# Designing a nanobody against a Micrococcaceae ASCH domain protein

Target ASCH domain protein: MQRIEFVQPGELRDRIIASVLSGKKTATSRLAAIFDLEQKEISKPGDRYEVVDSNGSVAGIIEIDEVRIMPLADVGEDVSSAEGGFFEGIEDWRRVHVQGWQSYAAAIQGATSDPNWSITDDTPVVVRFFHLVE

Starting nanobody, numbered sequentially along the chain: QVQLVESGGGLVQAGGSLRLSCAASGFTLPPPIMYWYRQAPGKEREWVAAIARGSGITEYADSVKGRFTISRDNAKNTVYLQMNSLKPEDTAVYYCYVFRGGEYWGQGTQVTVSA

Predicted structure:
């Protein structure tokens, strides 16, 4: 069974996991390029993931319900509202995700041999909708 | 080496159809997603459609939804874009794109839709 890790271990991961376990977080978003960098296939409905806590233990299991692939600019309120109560609308969601995804920018720039590569409105994002499996 | 080769572009009357192909070769690992983009003269490049490998999940820009269909043939390592009910605003150079350890763009194929 595959594993999913939300951010680095620590207080933010713990809050995200609590939101997943309560059923408040039912979606997660990722740059499409990150699947490539990790040499992973795009998730599909029915895939199950072990949710890893800050201690490296399994906190729960989620099952994918739907996968969407869209440019960053097309991600809407249905996504921001499903991401666990951390965002005050889609503009907040976009700002936080673009900022957080900067940690991948150097890896992507190296992979493309383009030091000017950056996240834009046209950058592909994979959104995965899921539910907690008991 | 990695190559993306588009074909199938041309001149067509409004309401007509075209089928674009993108033959992909030289990848050690298949790309997880393949995309079509287009660029009209004087406009920024825009996303048109995407297809995930394996699952076959597809997505479309709102402007083409219901008229365009992305598909693939695993045996030929080829992705297609069936374009129906073409409009003059679909006139553009159409590019195949993948991200697989780098960005790869095809050379593009011109689609011209006359009124």
């Amino acid at each position: 069974m595959q594993r999913i890790e939300f951010v680095q271990p620590g207080e933010l991961r713990d809050r995200i996991i609590a939101s997943v376990l309560s059923g408040k977080k039912t979606a997660t978003s990722r740059l499409a390029a990150i699947f490539d960098l990790e040499q992973k296939e795009i998730s599909k409905p029915g895939d199950r993931y072990e949710v890893v806590d800050s201690n490296g233990s399994v906190a729960g299991i989620i099952e994918i319900d739907e996968v969407r692939i869209m440019p960053l600019a097309d991600v809407g309120e249905d996504v921001s509202s499903a991401e666990g109560g951390f965002f005050e609308g889609i503009e907040d969601w976009r700002r936080v995700h673009v900022q957080g995804w900067q940690s991948y920018a150097a890896a992507i720039q190296g992979a493309t041999s383009d030091p000017n590569w950056s996240i834009t409105d046209d950058t592909p994002v994979v959104v995965r909708f899921f539910h907690l499996v008991e | 080496q990695v190559q993306l080769v588009e074909s199938g572009g041309g001149l067509v009357q409004a309401g007509g159809s075209l089928r674009l192909s993108c033959a992909a070769s030289g990848f050690t690992l298949p790309p997880p997603i393949m995309y079509w983009y287009r660029q009209a003269p004087g406009k920024e490049r825009e996303w048109v459609a995407a297809i995930a490998r394996g699952s076959g999940i597809t997505e479309y820009a709102d402007s083409v939804k219901g008229r365009f269909t992305i598909s693939r043939d695993n045996a030929k390592n080829t992705v297609y874009l069936q374009m129906n009910s073409l409009k003059p605003e679909d006139t553009a150079v159409y590019y195949c794109y993948v991200f697989r350890g780098g960005e790869y763009w095809g050379q593009g194929t011109q689609v011209t839709v006359s009124a």

All structures and binding effects below were predicted by computer, so they are plausible estimates rather than measurements.

## Round 1

Two CDR3 swaps, G to S at position 102 and E to I at position 103, were expected to hurt. G102 had grazed the target's A111 and T112, while E103 sat near the like-charged target residue D114. Despite removing that possible repulsion, the variant had no reliable pose, and the starting design remained the baseline.

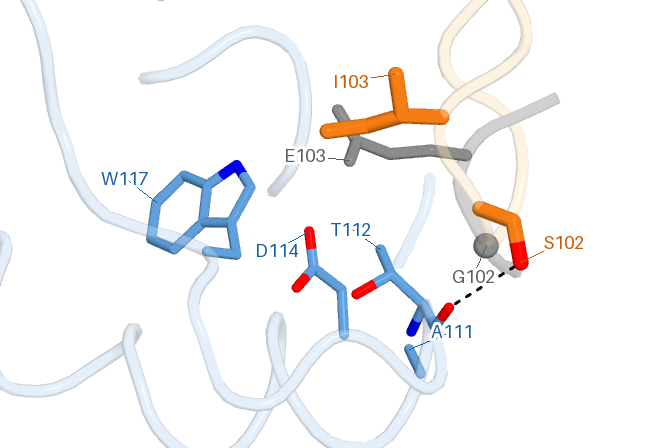
G to S at position 102 and E to I at position 103 (old side chains gray, new orange), with target A111, T112, D114 and W117 in blue. Here and below, any dashes link polar atoms that lie close in one sampled model; the description keeps to bonds found in a majority of the models.

## Round 2

G to R at position 102 alone underperformed in silico and was dropped. The binder could not be placed with confidence. Since serine had also featured in a losing variant, this spot beside target A111 and T112 may need glycine's small size or flexibility.

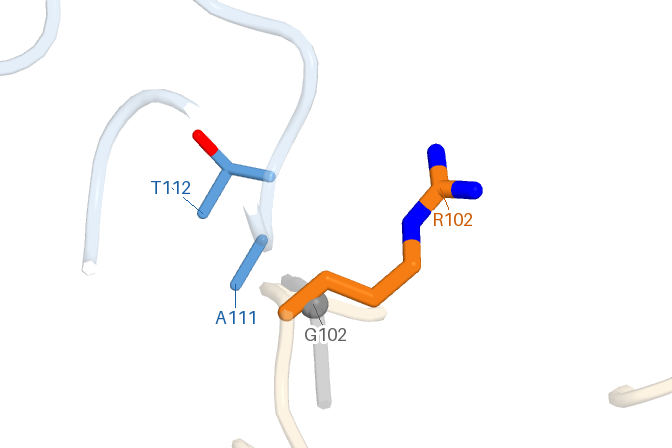
G to R at position 102, laid onto the baseline pose, with target A111 and T112.

## Round 3

In CDR1, L to Q at position 29 and Y to G at position 35 were favored by the calculation and became the baseline. L29 had skimmed target Q39 and Y35 had rested on target P124, but neither replacement held a steady contact.

The pose shifted. Binder I33 reached P124, W47 met target D74, and R45 formed a salt bridge with target D122. Binder A52 and S55 lost their packing against target I42 and K44, and E59 lost its salt bridge to target R68. The gain may have come from this repositioning, and neither swap could be credited alone.

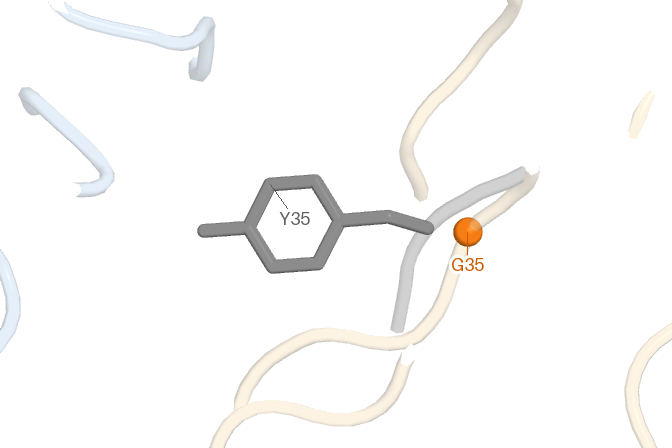
Y to G at position 35, with the old binder laid onto the new pose and no target residue near enough to draw.

## Round 4

R to N at position 53, F to M at position 99 and E to Y at position 103 were expected to reduce affinity sharply and were discarded. No dependable pose emerged. R53 had paired with target E41, F99 had lain against target A32, A33 and P124, and E103 had made only glancing contact. Losing the charge pair or the aromatic packing could explain the drop.

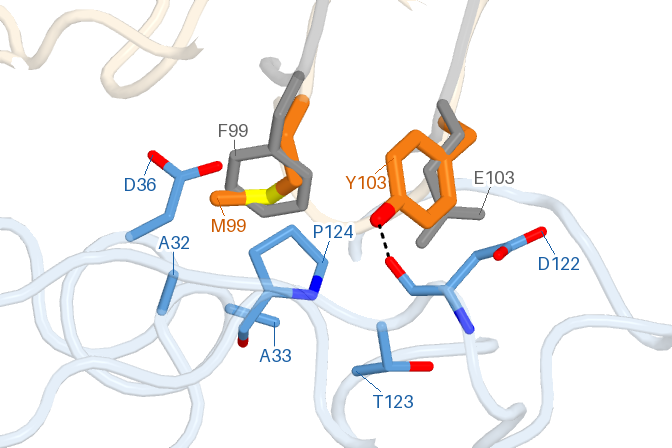
F to M at position 99 and E to Y at position 103, with target A32, A33, D36 and P124.

## Round 5

The calculation disfavored I to L at position 57 in CDR2, so isoleucine stayed. Leucine kept the contact with target V67 and added target P45, so the contacts did not explain the loss.

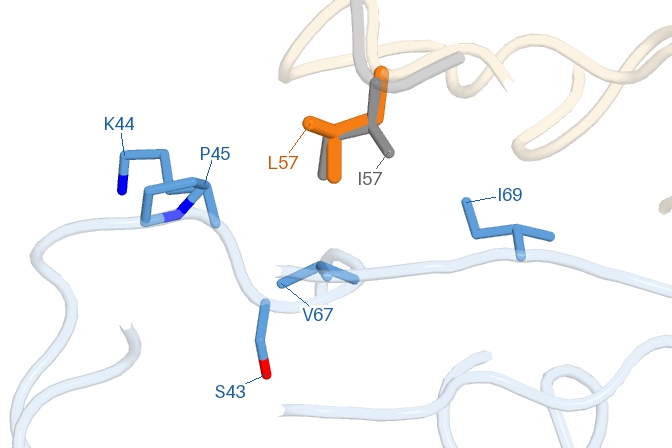
I to L at position 57, with target K44, P45, V67 and I69.

## Round 6

P to L at position 32, G to Y at position 35 and F to R at position 99 underperformed badly in silico and were not kept. P32 had brushed target D36 and I42, and G35 had lacked a steady partner. The variant had no trustworthy pose, perhaps because a charged side chain replaced F99 against a nonpolar patch.

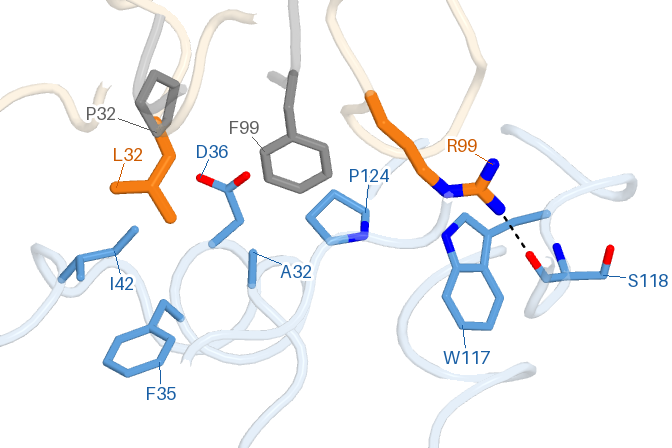
P to L at position 32 and F to R at position 99, with target A32, D36, I42 and P124.

## Round 7

P to N at position 32, A to Q at position 50 and S to L at position 55 were expected to hurt greatly, leaving the baseline unchanged. All three original residues had touched the target lightly, with A50 near its I69 and S55 near its K44. Larger side chains may not have fitted, though no convincing pose was available to show this.

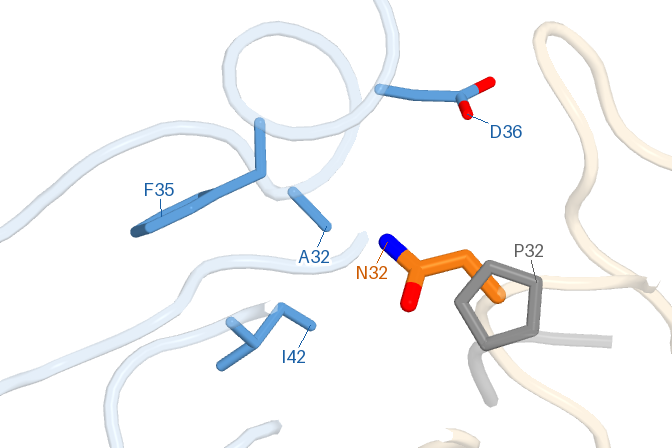
P to N at position 32, with target A32, F35, D36 and I42.

## Round 8

E to D at position 59 in CDR2 was expected to enhance affinity substantially and entered the baseline. E59 had lain along the target strand at R68, I69 and M70. D59 gave up M70 but recovered two bonds seen in the starting design: a salt bridge to R68 and a hydrogen bond to the I69 backbone. The shorter side chain probably positioned the same charge better. Binder S55 also regained target K44, while binder K65 came near the like-charged R68.

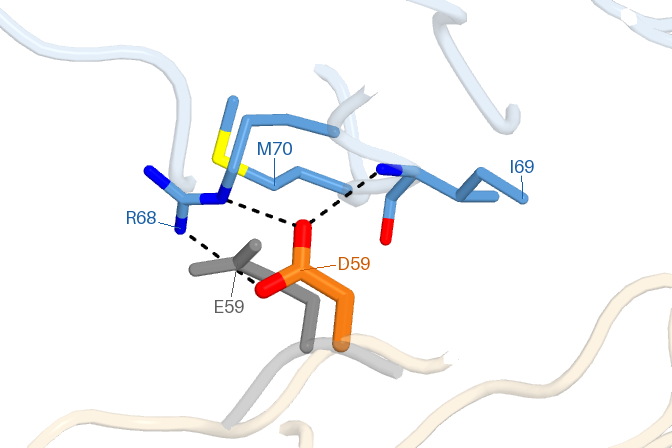
E to D at position 59, with target R68, I69 and M70.

## Round 9

G to I at position 54, S to F at position 55 and G to R at position 102 were strongly disfavored by the calculation and set aside. G54 had lacked a steady contact, S55 had leaned on target K44, and G102 had grazed target T112. No reliable pose remained, possibly because of added bulk and lost glycine flexibility.

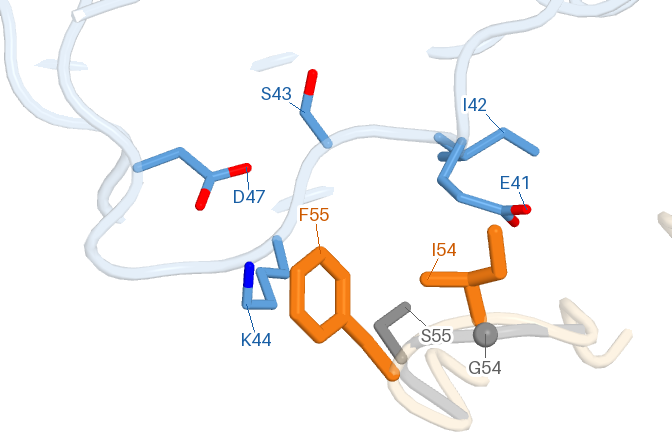
G to I at position 54 and S to F at position 55, laid onto the baseline pose, with target E41, I42 and K44.

## Round 10

D to L at position 59, F to Y at position 99 and R to K at position 100 underperformed by a wide margin in silico and were dropped. The binder's placement became uncertain. Leucine could not reproduce D59's polar bonds, a likely cost. The milder swaps may also have disturbed F99's nonpolar packing and R100's salt bridge to target D36.

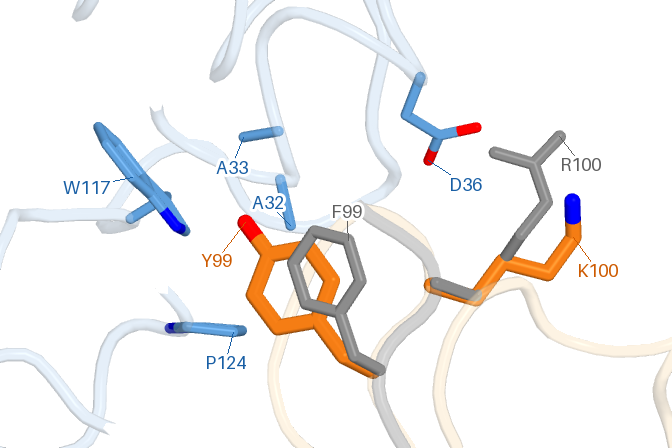
F to Y at position 99 and R to K at position 100, laid onto the baseline pose, with target A32, A33, D36 and P124.

## Round 11

E to A at position 103 was expected to make little difference and was not adopted. Light contacts with target W117, T123 and P124 disappeared, while binder Y97 settled against P124. The glutamate apparently contributed little.

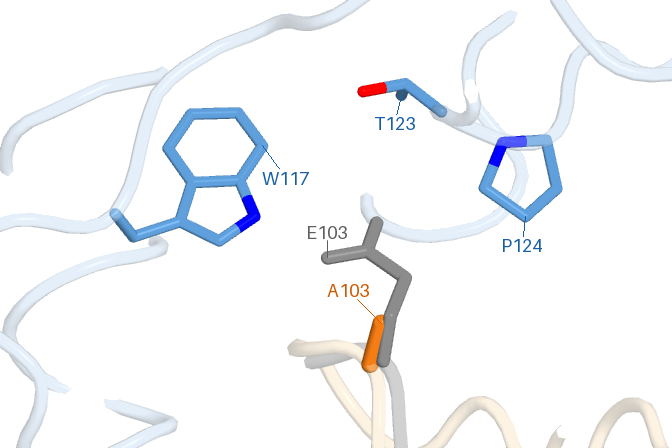
E to A at position 103, with target W117, T123 and P124.

## Round 12

R to L at position 53 and G to K at position 101 were expected to reduce affinity greatly, so the baseline stood. L53 lost the salt bridge to target E41. K101 kept the backbone hydrogen bond to target D36 and reached target A111 and T112, while binder P32 and A52 also gained packing. The lost charge pair, the lost glycine or both may have outweighed those additions.

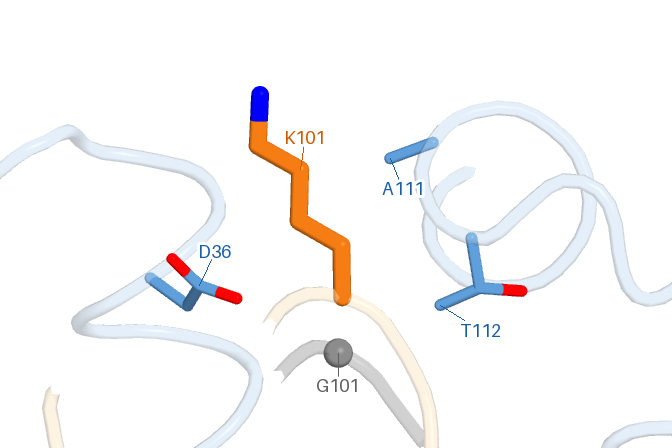
G to K at position 101, with target D36, A111 and T112.

## Round 13

The calculation heavily disfavored G to E at position 101, and glycine stayed. E101 kept the backbone bond and met target A111 and T112, but brought a negative charge near target D36. Repulsion may have contributed, although the poor result with the lysine variant suggested that a side chain of either charge was unwelcome.

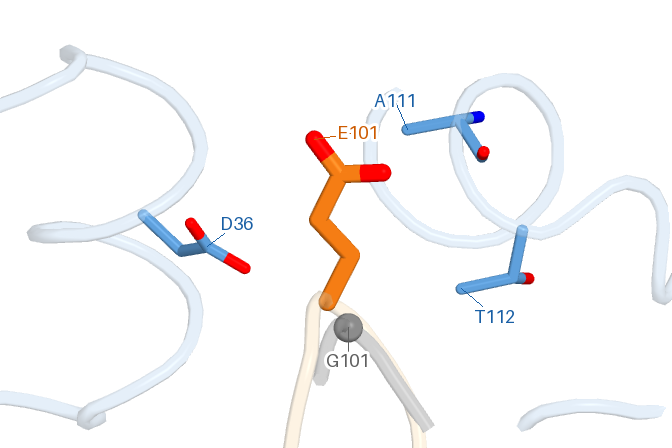
G to E at position 101, with target D36, A111 and T112.

## Round 14

P to V at position 32 and I to V at position 57 roughly matched the baseline in silico and were not adopted in this round. V32 pressed more closely than proline against target D36 and I42, while the smaller V57 lost target P45. Binder A50, A52 and S55 gained contacts at target I69 and I42, but W47 left target D74. Gains and losses may have cancelled.

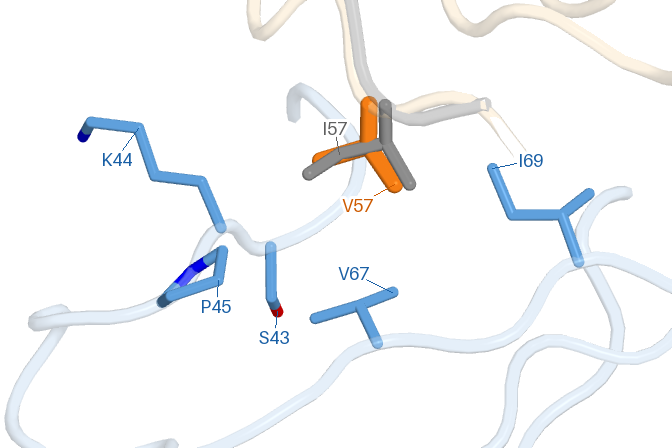
I to V at position 57, with target K44, P45, V67 and I69.

## Round 15

P to V at position 32, G to Y at position 35 and I to V at position 57 were expected to help and became the baseline. V32 nestled against target F35, D36 and I42, with a backbone hydrogen bond to D36, and V57 kept target K44 and V67. Y35 took over from binder I33 against target P124. Binder R53 added a hydrogen bond to target Q39, while framework contacts with target D122 were lost.

Only Y35 separated this variant from that of round 14, so tyrosine earned the credit in this setting, plausibly by laying its ring on P124. Its removal had been part of the gain in round 3, suggesting that its value depended on the surrounding residues.

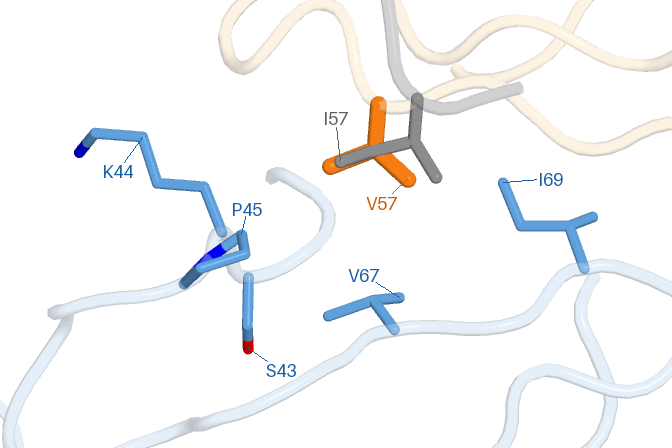
I to V at position 57, with target S43, K44, P45, V67 and I69.

## The best design

The round 15 design was best overall and far outperformed the start in silico. It carried Q29, V32, V57 and D59, with the original Y35 restored.

Final sequence: QVQLVESGGGLVQAGGSLRLSCAASGFTQPPVIMYWYRQAPGKEREWVAAIARGSGVTDYADSVKGRFTISRDNAKNTVYLQMNSLKPEDTAVYYCYVFRGGEYWGQGTQVTVSA

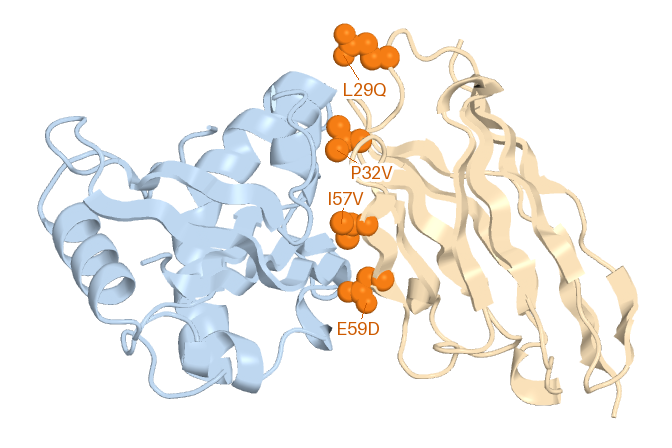
The final complex, with the target pale blue, the binder pale orange and side chains that differ from the start as orange spheres.

## What this target wants

The predictions favored three charged binder anchors: a short acid at 59 for target R68 and the I69 backbone, and arginines at 53 and 100 for target E41 and D36. Around them, they favored compact side chains (V32, I33, A50, A52, S55 and V57) against target I42, K44, V67 and I69. Aromatics completed the modelled interface, with Y35 on target P124, W47 on target M70 and P71, and F99 against the target helices at A33, L37 and I108.

The calculation disfavored leucine at 57, the tested replacements of G101 and G102, and combinations that enlarged small CDR2 residues or replaced F99 or a charged anchor. Extra contacts alone did not reliably improve predicted binding.